Reshaping a minibinder against a Maf-like protein

An arginine on a loop of the target lay against a tryptophan of the starting binder, with another arginine and an aspartate close by. This charged patch belonged to a Maf-like protein from Candidatus Lokiarchaeota archaeon, and the binder was a miniprotein of 80 residues. All structures and binding outcomes here came from computation, and none was measured.

Target sequence: MLANEEKGTIIIAADTIVELNGEIIGKAQNEAEAFKMLKILVNSSHNLITGIALTEIGDTKVVIDYDITVVTILDLSDDDIWNYIRIGEWKGRAGAYSSRDRASLFIKEIQGSPSNVIGLPMQKIFEILKKEFSLNLFEC

Starting binder: MLDASREALRSRVPFVSPSPGTVVIALFWRDEDGEEYVVRYDVPKSELSDAVDKVWEAQEEAQEAEAGAEDAALILAIRR

The two are predicted to dock like this:
Amino acid sequence: MLANEEKGTIIIAADTIVELNGEIIGKAQNEAEAFKMLKILVNSSHNLITGIALTEIGDTKVVIDYDITVVTILDLSDDDIWNYIRIGEWKGRAGAYSSRDRASLFIKEIQGSPSNVIGLPMQKIFEILKKEFSLNLFEC
Amino acid sequence: MLDASREALRSRVPFVSPSPGTVVIALFWRDEDGEEYVVRYDVPKSELSDAVDKVWEAQEEAQEAEAGAEDAALILAIRR
């Protein structure tokens, strides 16, 4: 049961996966898995796919969309990969890398939304909020 | 795909109500035993441009708490 003061609140849910060649690349449970994941991601391009769902409390309408960002990773030697793994930034991250910190040393190219790289495609959200919910984030 | 986003939306609404003048940014995840956790940030609406940084901070906190987290879901709540 929702209180009246919550009416008019817009809720946005987002979920991101790493995908390469039709396979979803999850989270490594240990360093050996992290190495295997990074081996298939180096010297190639993979997709960051974020599904989003938006609704306004008090409304039955749900807007569903998605955004895709393509990330290209340098060719790294096995030693490079192990040195990255020893840093520990692979833990808890799909694809065994964190998109922000030391991965900047090996991310060659990003095609698509810069904000989707961390899993929140703000440009897509901005467009939907304006078009479907009459909410312009520049006016907040 | 989109099914996880829909499920997160249905189950998390009561936990993400914003205070007046704020936006909520929350990351939900589930550990290996199926227990659900949340990190929540309330930010002023005027600082919504920082949402990307707050999402990053939430992901770092989730990583420190649970390396094997699955089915992570990111929630943003904006009161008109």

The binder's second helix faced that arginine, Arg93, along with the target's Arg100 and Ile118. Its third strand paired with the target strand running through Ile10, Ile12 and Ala14. Each step made substitutions in the binder and was compared with the reference, the best design up to then.

The first step changed Leu2 to Lys and Ile75 to Arg. Leu2, near the binder's N terminus, had touched the target's Gly51 and Ile64, while Ile75, on the pairing strand, rested on target Ala13. The pair was predicted to weaken binding. No reliable binding mode emerged, perhaps because charges had replaced side chains in nonpolar contacts.

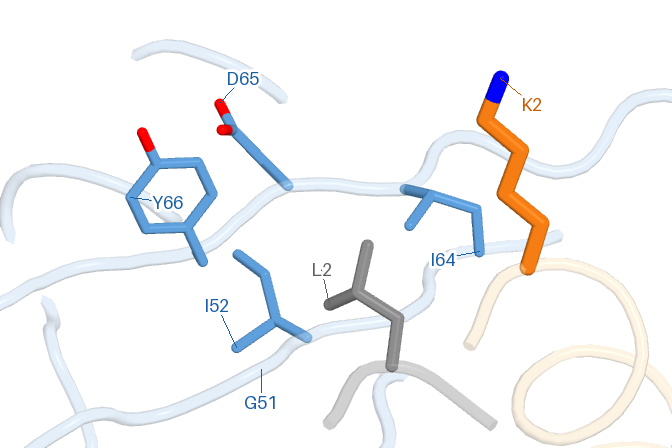
Leu2 to Lys overlaid on the earlier pose, with the old side chain gray, the new one orange, and target residues including Gly51 and Ile64 blue. The close-ups each come from a single predicted structure, whose polar contacts are dashed; the text follows the consensus of the predictions, so the two can differ.

Next came Ala4 to Asn in the first helix, with Val13 to Glu and Ala72 to Pro in loops. Ala4 had grazed target Asp15, Val13 had packed against Ile57, and Ala72 had brushed Asp15 and Lys27. The set was expected to enhance affinity and became the reference. The new side chains made little contact, but binder Asp71 gained a salt bridge to target Lys27, and binder Leu76 reached target Leu120. Proline may have stiffened the loop leading into the strand. Leu2 lost its contacts, suggesting they were dispensable.

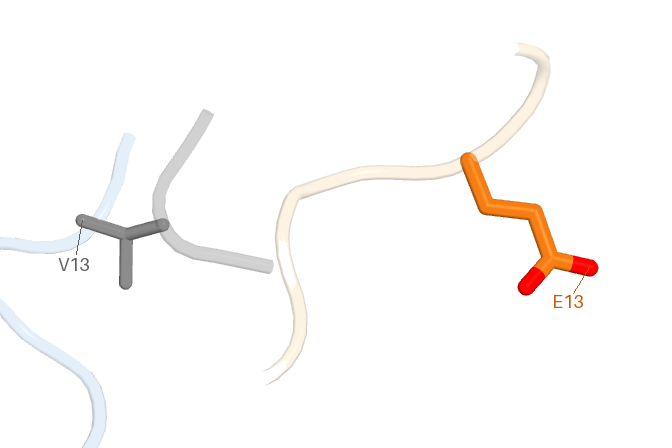
Val13 to Glu, with the old binder overlaid on the new pose and no target residue near enough to draw.

Phe15 to Tyr was then combined with Leu74 to Asn. Phe15, in a loop, had no lasting contact, whereas Leu74 hydrogen-bonded through its backbone to target Ala14 and packed against Ala14 and Leu120. Binding was predicted to weaken sharply. The model found no convincing placement, plausibly because a polar amide suited that greasy spot poorly.

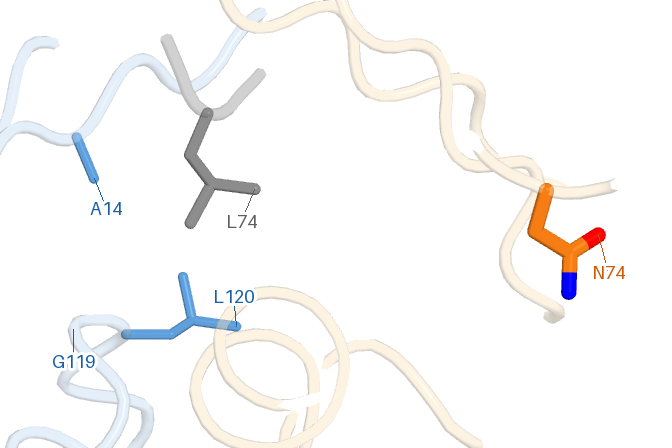
Leu74 to Asn overlaid on the earlier pose, near target Ala14, Gly119 and Leu120.

The fourth step made Val52 to Pro and Ala69 to Leu. Val52, in the second helix, had packed against target Ser115 and Ile118, and the loop residue Ala69 had no stable partner. This was predicted to be beneficial, and both were carried forward. Pro52 added contact with target Met122, and the backbone of Leu69 hydrogen-bonded to Lys27. Either could have helped.

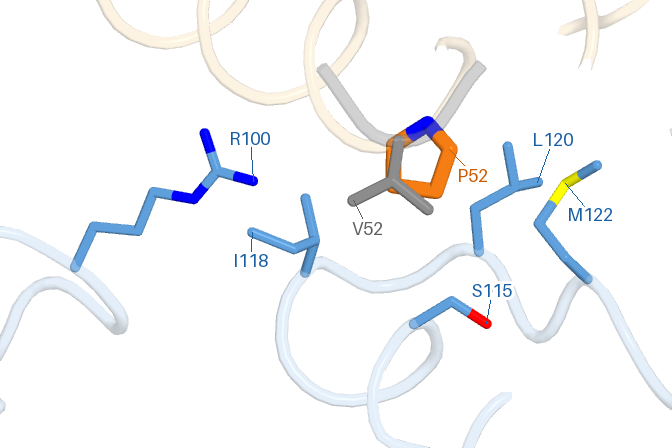
Val52 to Pro beside target Ser115, Ile118 and Met122.

Leu74 to His and Ile75 to Tyr altered neighboring strand residues that had rested on target Ala14 and Ala13. A large loss of affinity was expected. The binder no longer docked with any certainty, possibly because bulky, partly polar rings fitted badly against the target strand.

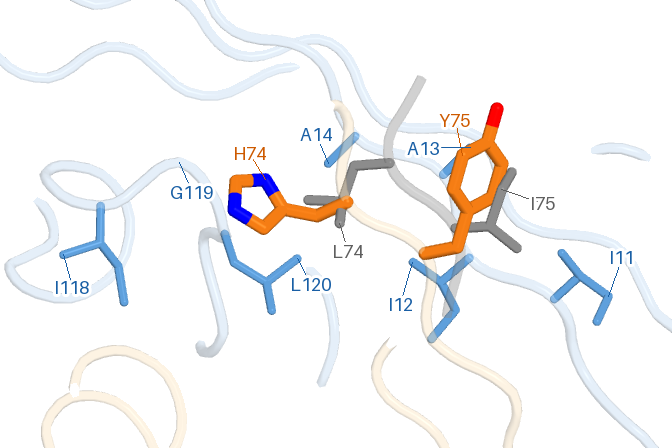
Leu74 to His and Ile75 to Tyr near target Ala13, Ala14 and Leu120.

The sixth step combined Pro18 to Leu, Ala51 to Phe and Leu74 to Asn. The loop proline had touched target Thr9, the helical alanine Met122, and the leucine Ala14. The trio was predicted to be strongly deleterious. The binder shifted position, with Phe51 against target Ile12, Ile125 and Leu137, Leu18 only skimming the surface, and Asn74 detached. The added hydrophobic packing apparently could not make up for the lost pairing with Ala14.

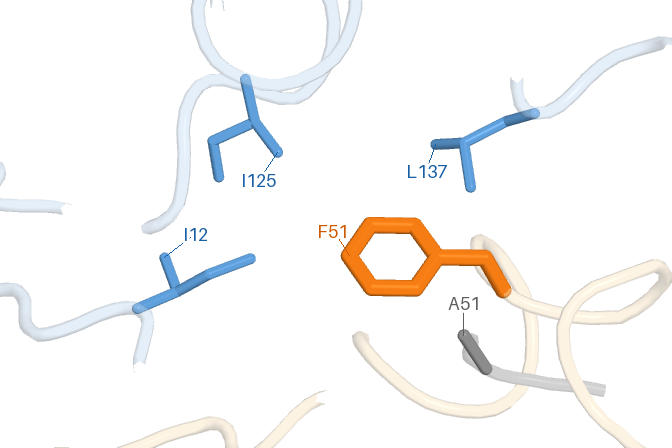
Ala51 to Phe near target Ile12, Ile125 and Leu137, with the old binder overlaid on the new pose.

In the second helix, Leu48 to Ile accompanied Pro52 to Val. Leu48 had packed against target Met122 and Leu137, and Pro52 against Ser115, Ile118 and Met122. The exchange was predicted to be neutral, so the reference stood. Ile48 made only glancing contact and Val52 lost Met122, while binder Gln59 regained a hydrogen bond to the backbone of target Ile118. Proline at position 52 thus seemed inessential.

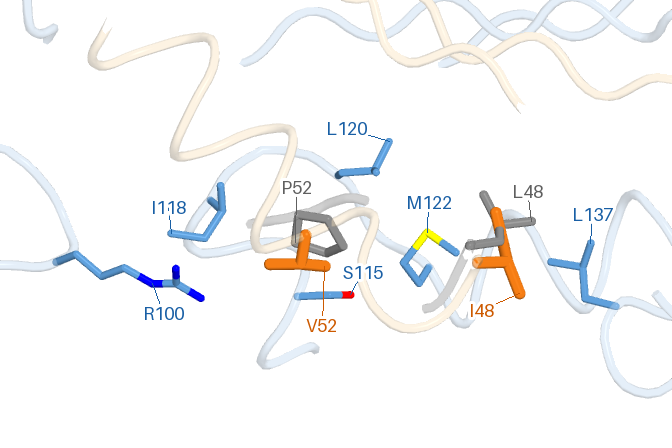
Pro52 to Val and Leu48 to Ile near target Ile118, Met122 and Leu137.

Leu69 to Ile and Ile75 to Pro followed. Leu69 had bonded through its backbone to target Lys27, and Ile75 had covered Ala13. These were expected to reduce affinity greatly. The binder adopted another pose in which neither position held contact. Proline lacks an amide hydrogen and restricts the backbone, so it probably distorted the strand.

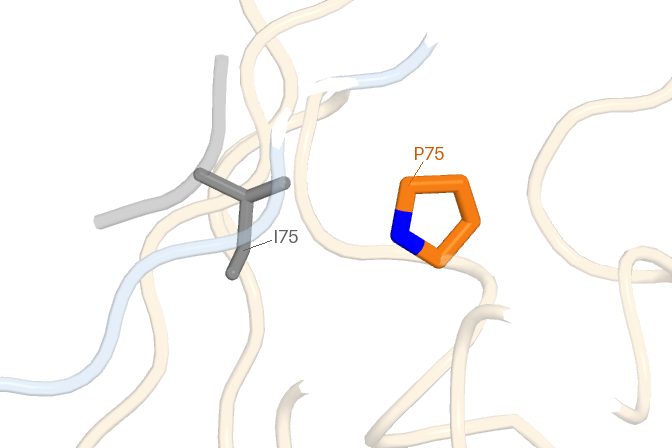
Ile75 to Pro, with the old binder overlaid on the new pose and no target residue within drawing range.

The ninth step made Trp56 to Asp and Pro72 to Ala. The helical tryptophan had lain against target Arg100, Asp101 and Ile118, while the proline brushed Asp15 and Lys27. Weaker binding was predicted. Asp56 kept only Arg100, and binder Glu60 lost a salt bridge to target Arg93. Aspartate may have been too short to replace the ring's packing.

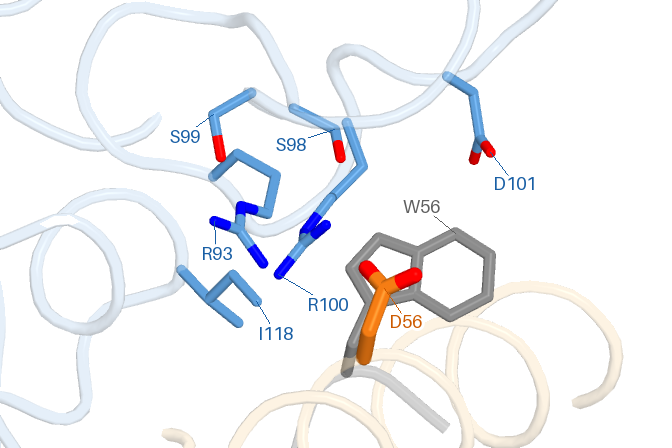
Trp56 to Asp among target Arg93, Arg100, Asp101 and Ile118.

Ser17 to Lys was paired with Leu74 to Val. The loop serine had grazed target Glu6 and Thr9, and the leucine had both bonded to and packed against Ala14. The pair was predicted to be deleterious. Lys17 hardly touched the target, and Val74 kept the backbone bond without the packing, suggesting that reach mattered as well as hydrophobicity.

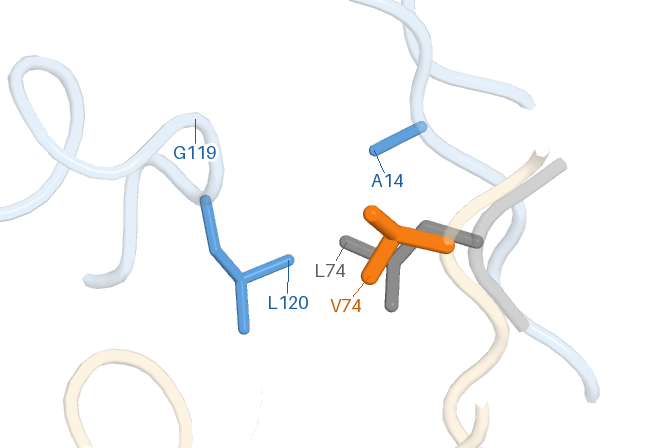
Leu74 to Val beside target Ala14, Gly119 and Leu120.

At the C terminus, the substitutions were Arg79 to His and Arg80 to Val. Arg79 had contacted target Glu5. Arg80 had formed a salt bridge with target Glu56 and hydrogen bonds to the backbones of Gly8 and Phe133. Affinity was expected to fall steeply. Val80 kept the Gly8 bond and touched Ile10, but the links to Glu5, Glu56 and Phe133 vanished. This acidic corner probably favored long, positive side chains.

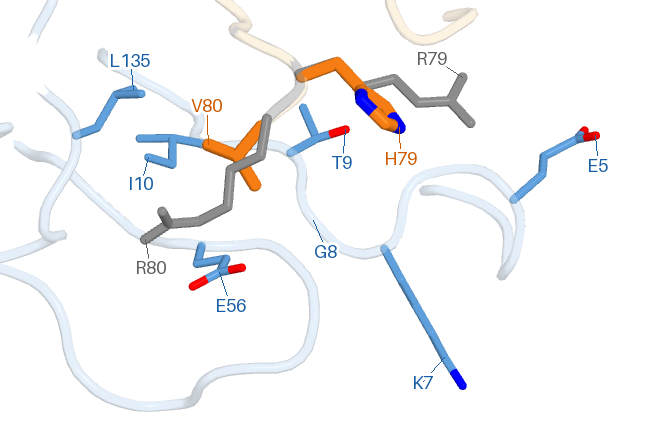
Arg80 to Val and Arg79 to His near target Glu5, Gly8, Ile10 and Glu56.

Pro52 to Ala and Leu74 to Ala came next, at positions that had packed against the target's Ser115, Ile118 and Met122 and its Ala14, respectively. They were predicted to weaken binding considerably. Ala52 lost Met122, Ala74 retained only its backbone bond, and binder Val55 came off target Ile118. The methyl groups likely left nonpolar surface uncovered.

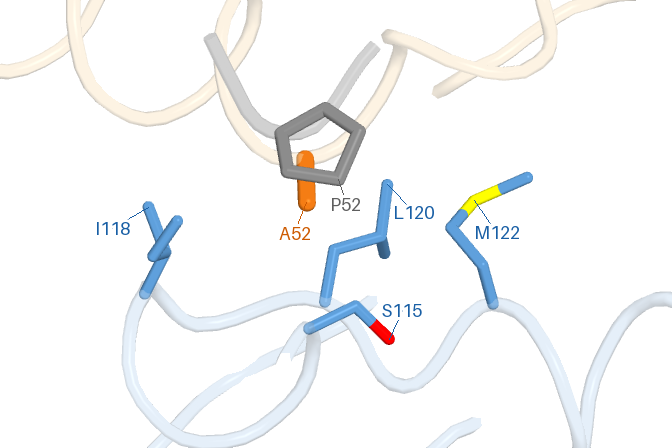
Pro52 to Ala near target Ser115, Ile118 and Met122.

The thirteenth step joined Trp56 to Asp with Arg80 to Pro. The tryptophan had covered target Arg100, Asp101 and Ile118, and the arginine had engaged Gly8, Glu56 and Phe133. The combination was predicted to be highly deleterious. Asp56 formed salt bridges with target Arg93 and Arg100 but lost Ile118, and Pro80 made none of the arginine's polar bonds. Those losses seemed to outweigh the new charge pairs.

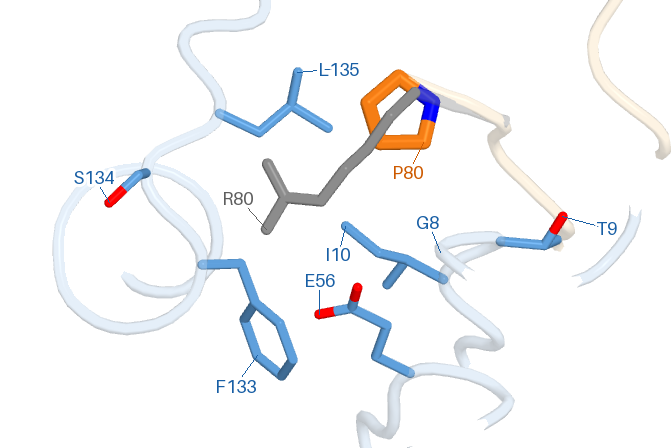
Arg80 to Pro near target Gly8, Glu56 and Phe133.

Trp56 to Glu was then tried with Gln59 to Tyr, a helical turn away. Trp56 had rested on target Arg100, Asp101 and Ile118, and Gln59 had hydrogen-bonded to Arg93. The pair was predicted to strengthen binding and became the reference. Binder Glu56 formed a salt bridge with Arg93 and a hydrogen bond with Ser98, and still packed on Arg100 and Ile118, despite the like charge of nearby Asp101. Tyr59 lay against target Gly92 and Arg93. Glutamate's extra methylene may have supplied reach that aspartate lacked, though its effect could not be separated from the tyrosine's.

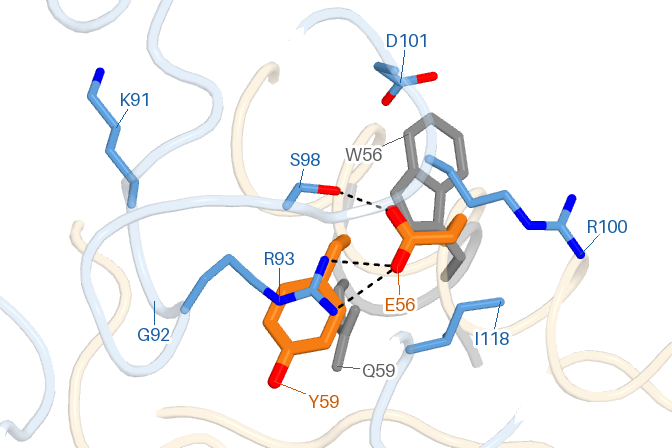
Trp56 to Glu and Gln59 to Tyr among target Gly92, Arg93, Ser98 and Arg100.

The fifteenth step made Gln63 to Asn, Leu69 to Thr and Glu70 to Asp. The helical glutamine had bonded to the backbones of target Glu89 and Lys91. In the following loop, Leu69 had packed against Lys91 and Glu70 had brushed Gln29. The set was expected to reduce affinity. Asn63 kept only the Lys91 bond, and the other two lost contact, presumably because they were too short.

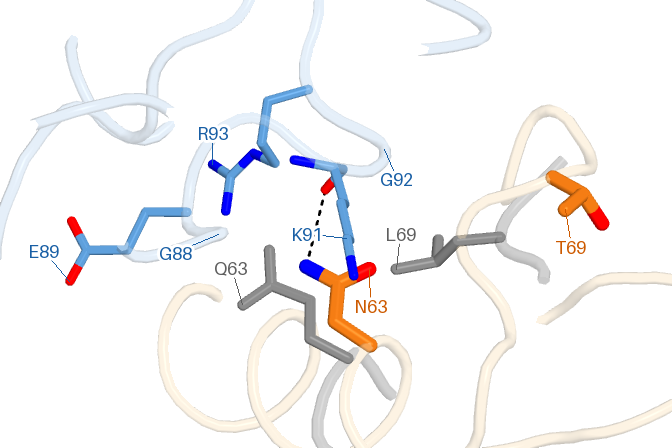
Gln63 to Asn and Leu69 to Thr near target Glu89 and Lys91.

Pro52 to Ser, Val55 to Ile and Leu76 to Tyr followed. Pro52 had touched target Ile118 and Met122, Val55 had touched Ile118, and Leu76 had paired with Ile12 while packing against Leu120. Much weaker binding was predicted. Ile55 and Tyr76 kept those contacts, but Ser52 nearly let go, and binder Leu74 lost its packing on target Ala14. Serine's polarity or tyrosine's bulk may have unsettled the hydrophobic center.

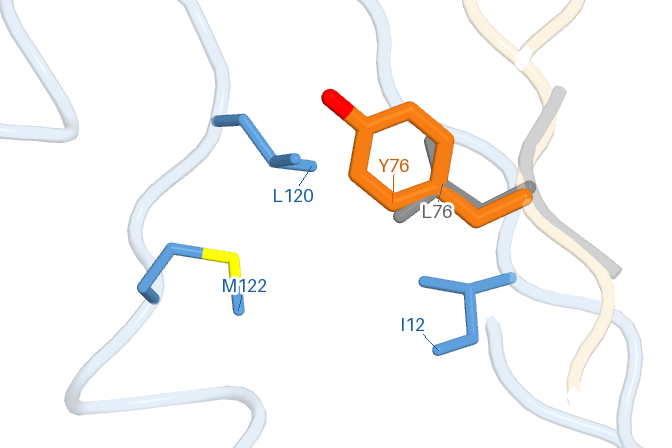
Leu76 to Tyr beside target Ile12, Leu120 and Met122.

The binder next received Glu56 to Asp, Gln63 to Leu and Arg80 to Pro. The glutamate had bonded to target Arg93 and Ser98, the glutamine to Glu89 and Lys91, and the arginine to Gly8, Phe133 and the target's own Glu56. The trio was predicted to be deleterious. Asp56 bridged to target Arg100 instead and lost Ile118, while Leu63 and Pro80 made no hydrogen bonds. The thinner polar network was a likely cause.

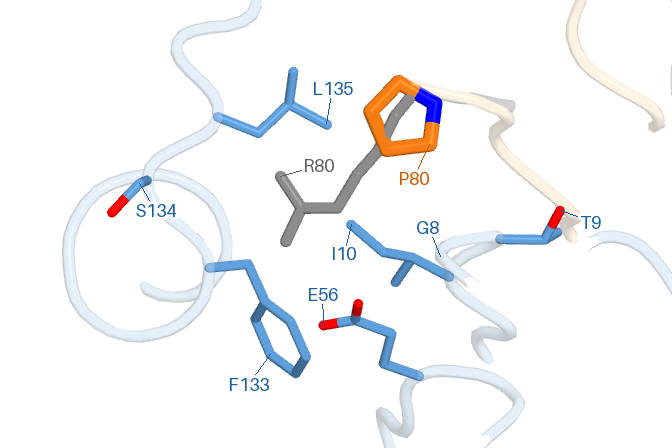
Arg80 to Pro near target Gly8, Ile10 and Glu56.

The eighteenth step made Leu48 to Lys and Arg79 to Gln. Leu48 had packed against target Met122 and Leu137, whereas Arg79 by then only skimmed Glu5, Gly8 and Thr9. A marked drop in affinity was expected. No dependable complex was modelled, perhaps because lysine brought a charge onto a hydrophobic patch.

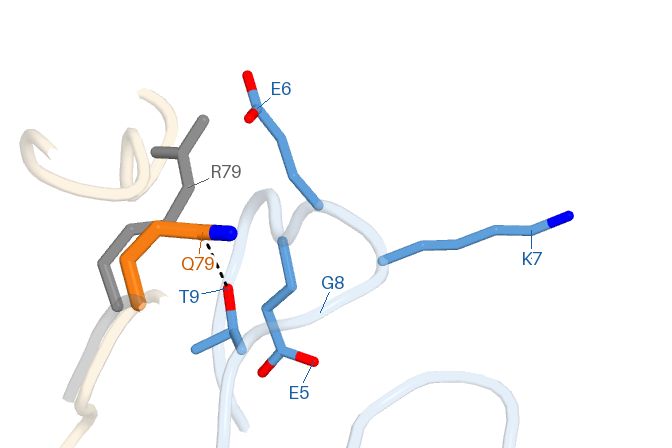
Arg79 to Gln near target Glu5, Gly8 and Thr9.

The best design overall came from the fourteenth step. It carried Asn4, Glu13, Pro52, Glu56, Tyr59, Leu69 and Pro72, had a confidently modelled interface, and was predicted to bind far better than the starting binder.

Final binder: MLDNSREALRSREPFVSPSPGTVVIALFWRDEDGEEYVVRYDVPKSELSDAPDKVEEAYEEAQEAEAGLEDPALILAIRR

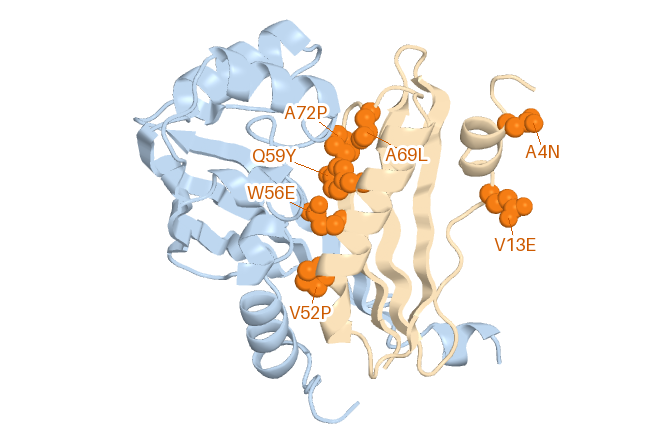
The final complex, with the target pale blue, the binder pale orange, and side chains differing from the start as orange spheres.

Although every substitution came with others, the predictions favored a consistent arrangement. Binder Leu74, Leu76 and Ile78 paired with target Ala14, Ile12 and Ile10, with Ile75 over Ala13 and Arg80 reaching the target's Glu56. On the helix, nonpolar side chains at 48, 52 and 55 covered the target patch of Ile118, Met122 and Leu137, with proline or valine serving at 52. The target loop around Arg93 favored binder glutamate at 56 together with tyrosine at 59, supported by Gln63 and Leu69. The predictions argued against polar or shorter residues at 74, charge, rings or proline at 75, lysine at 48, aspartate at 56, and giving up the arginine at 80.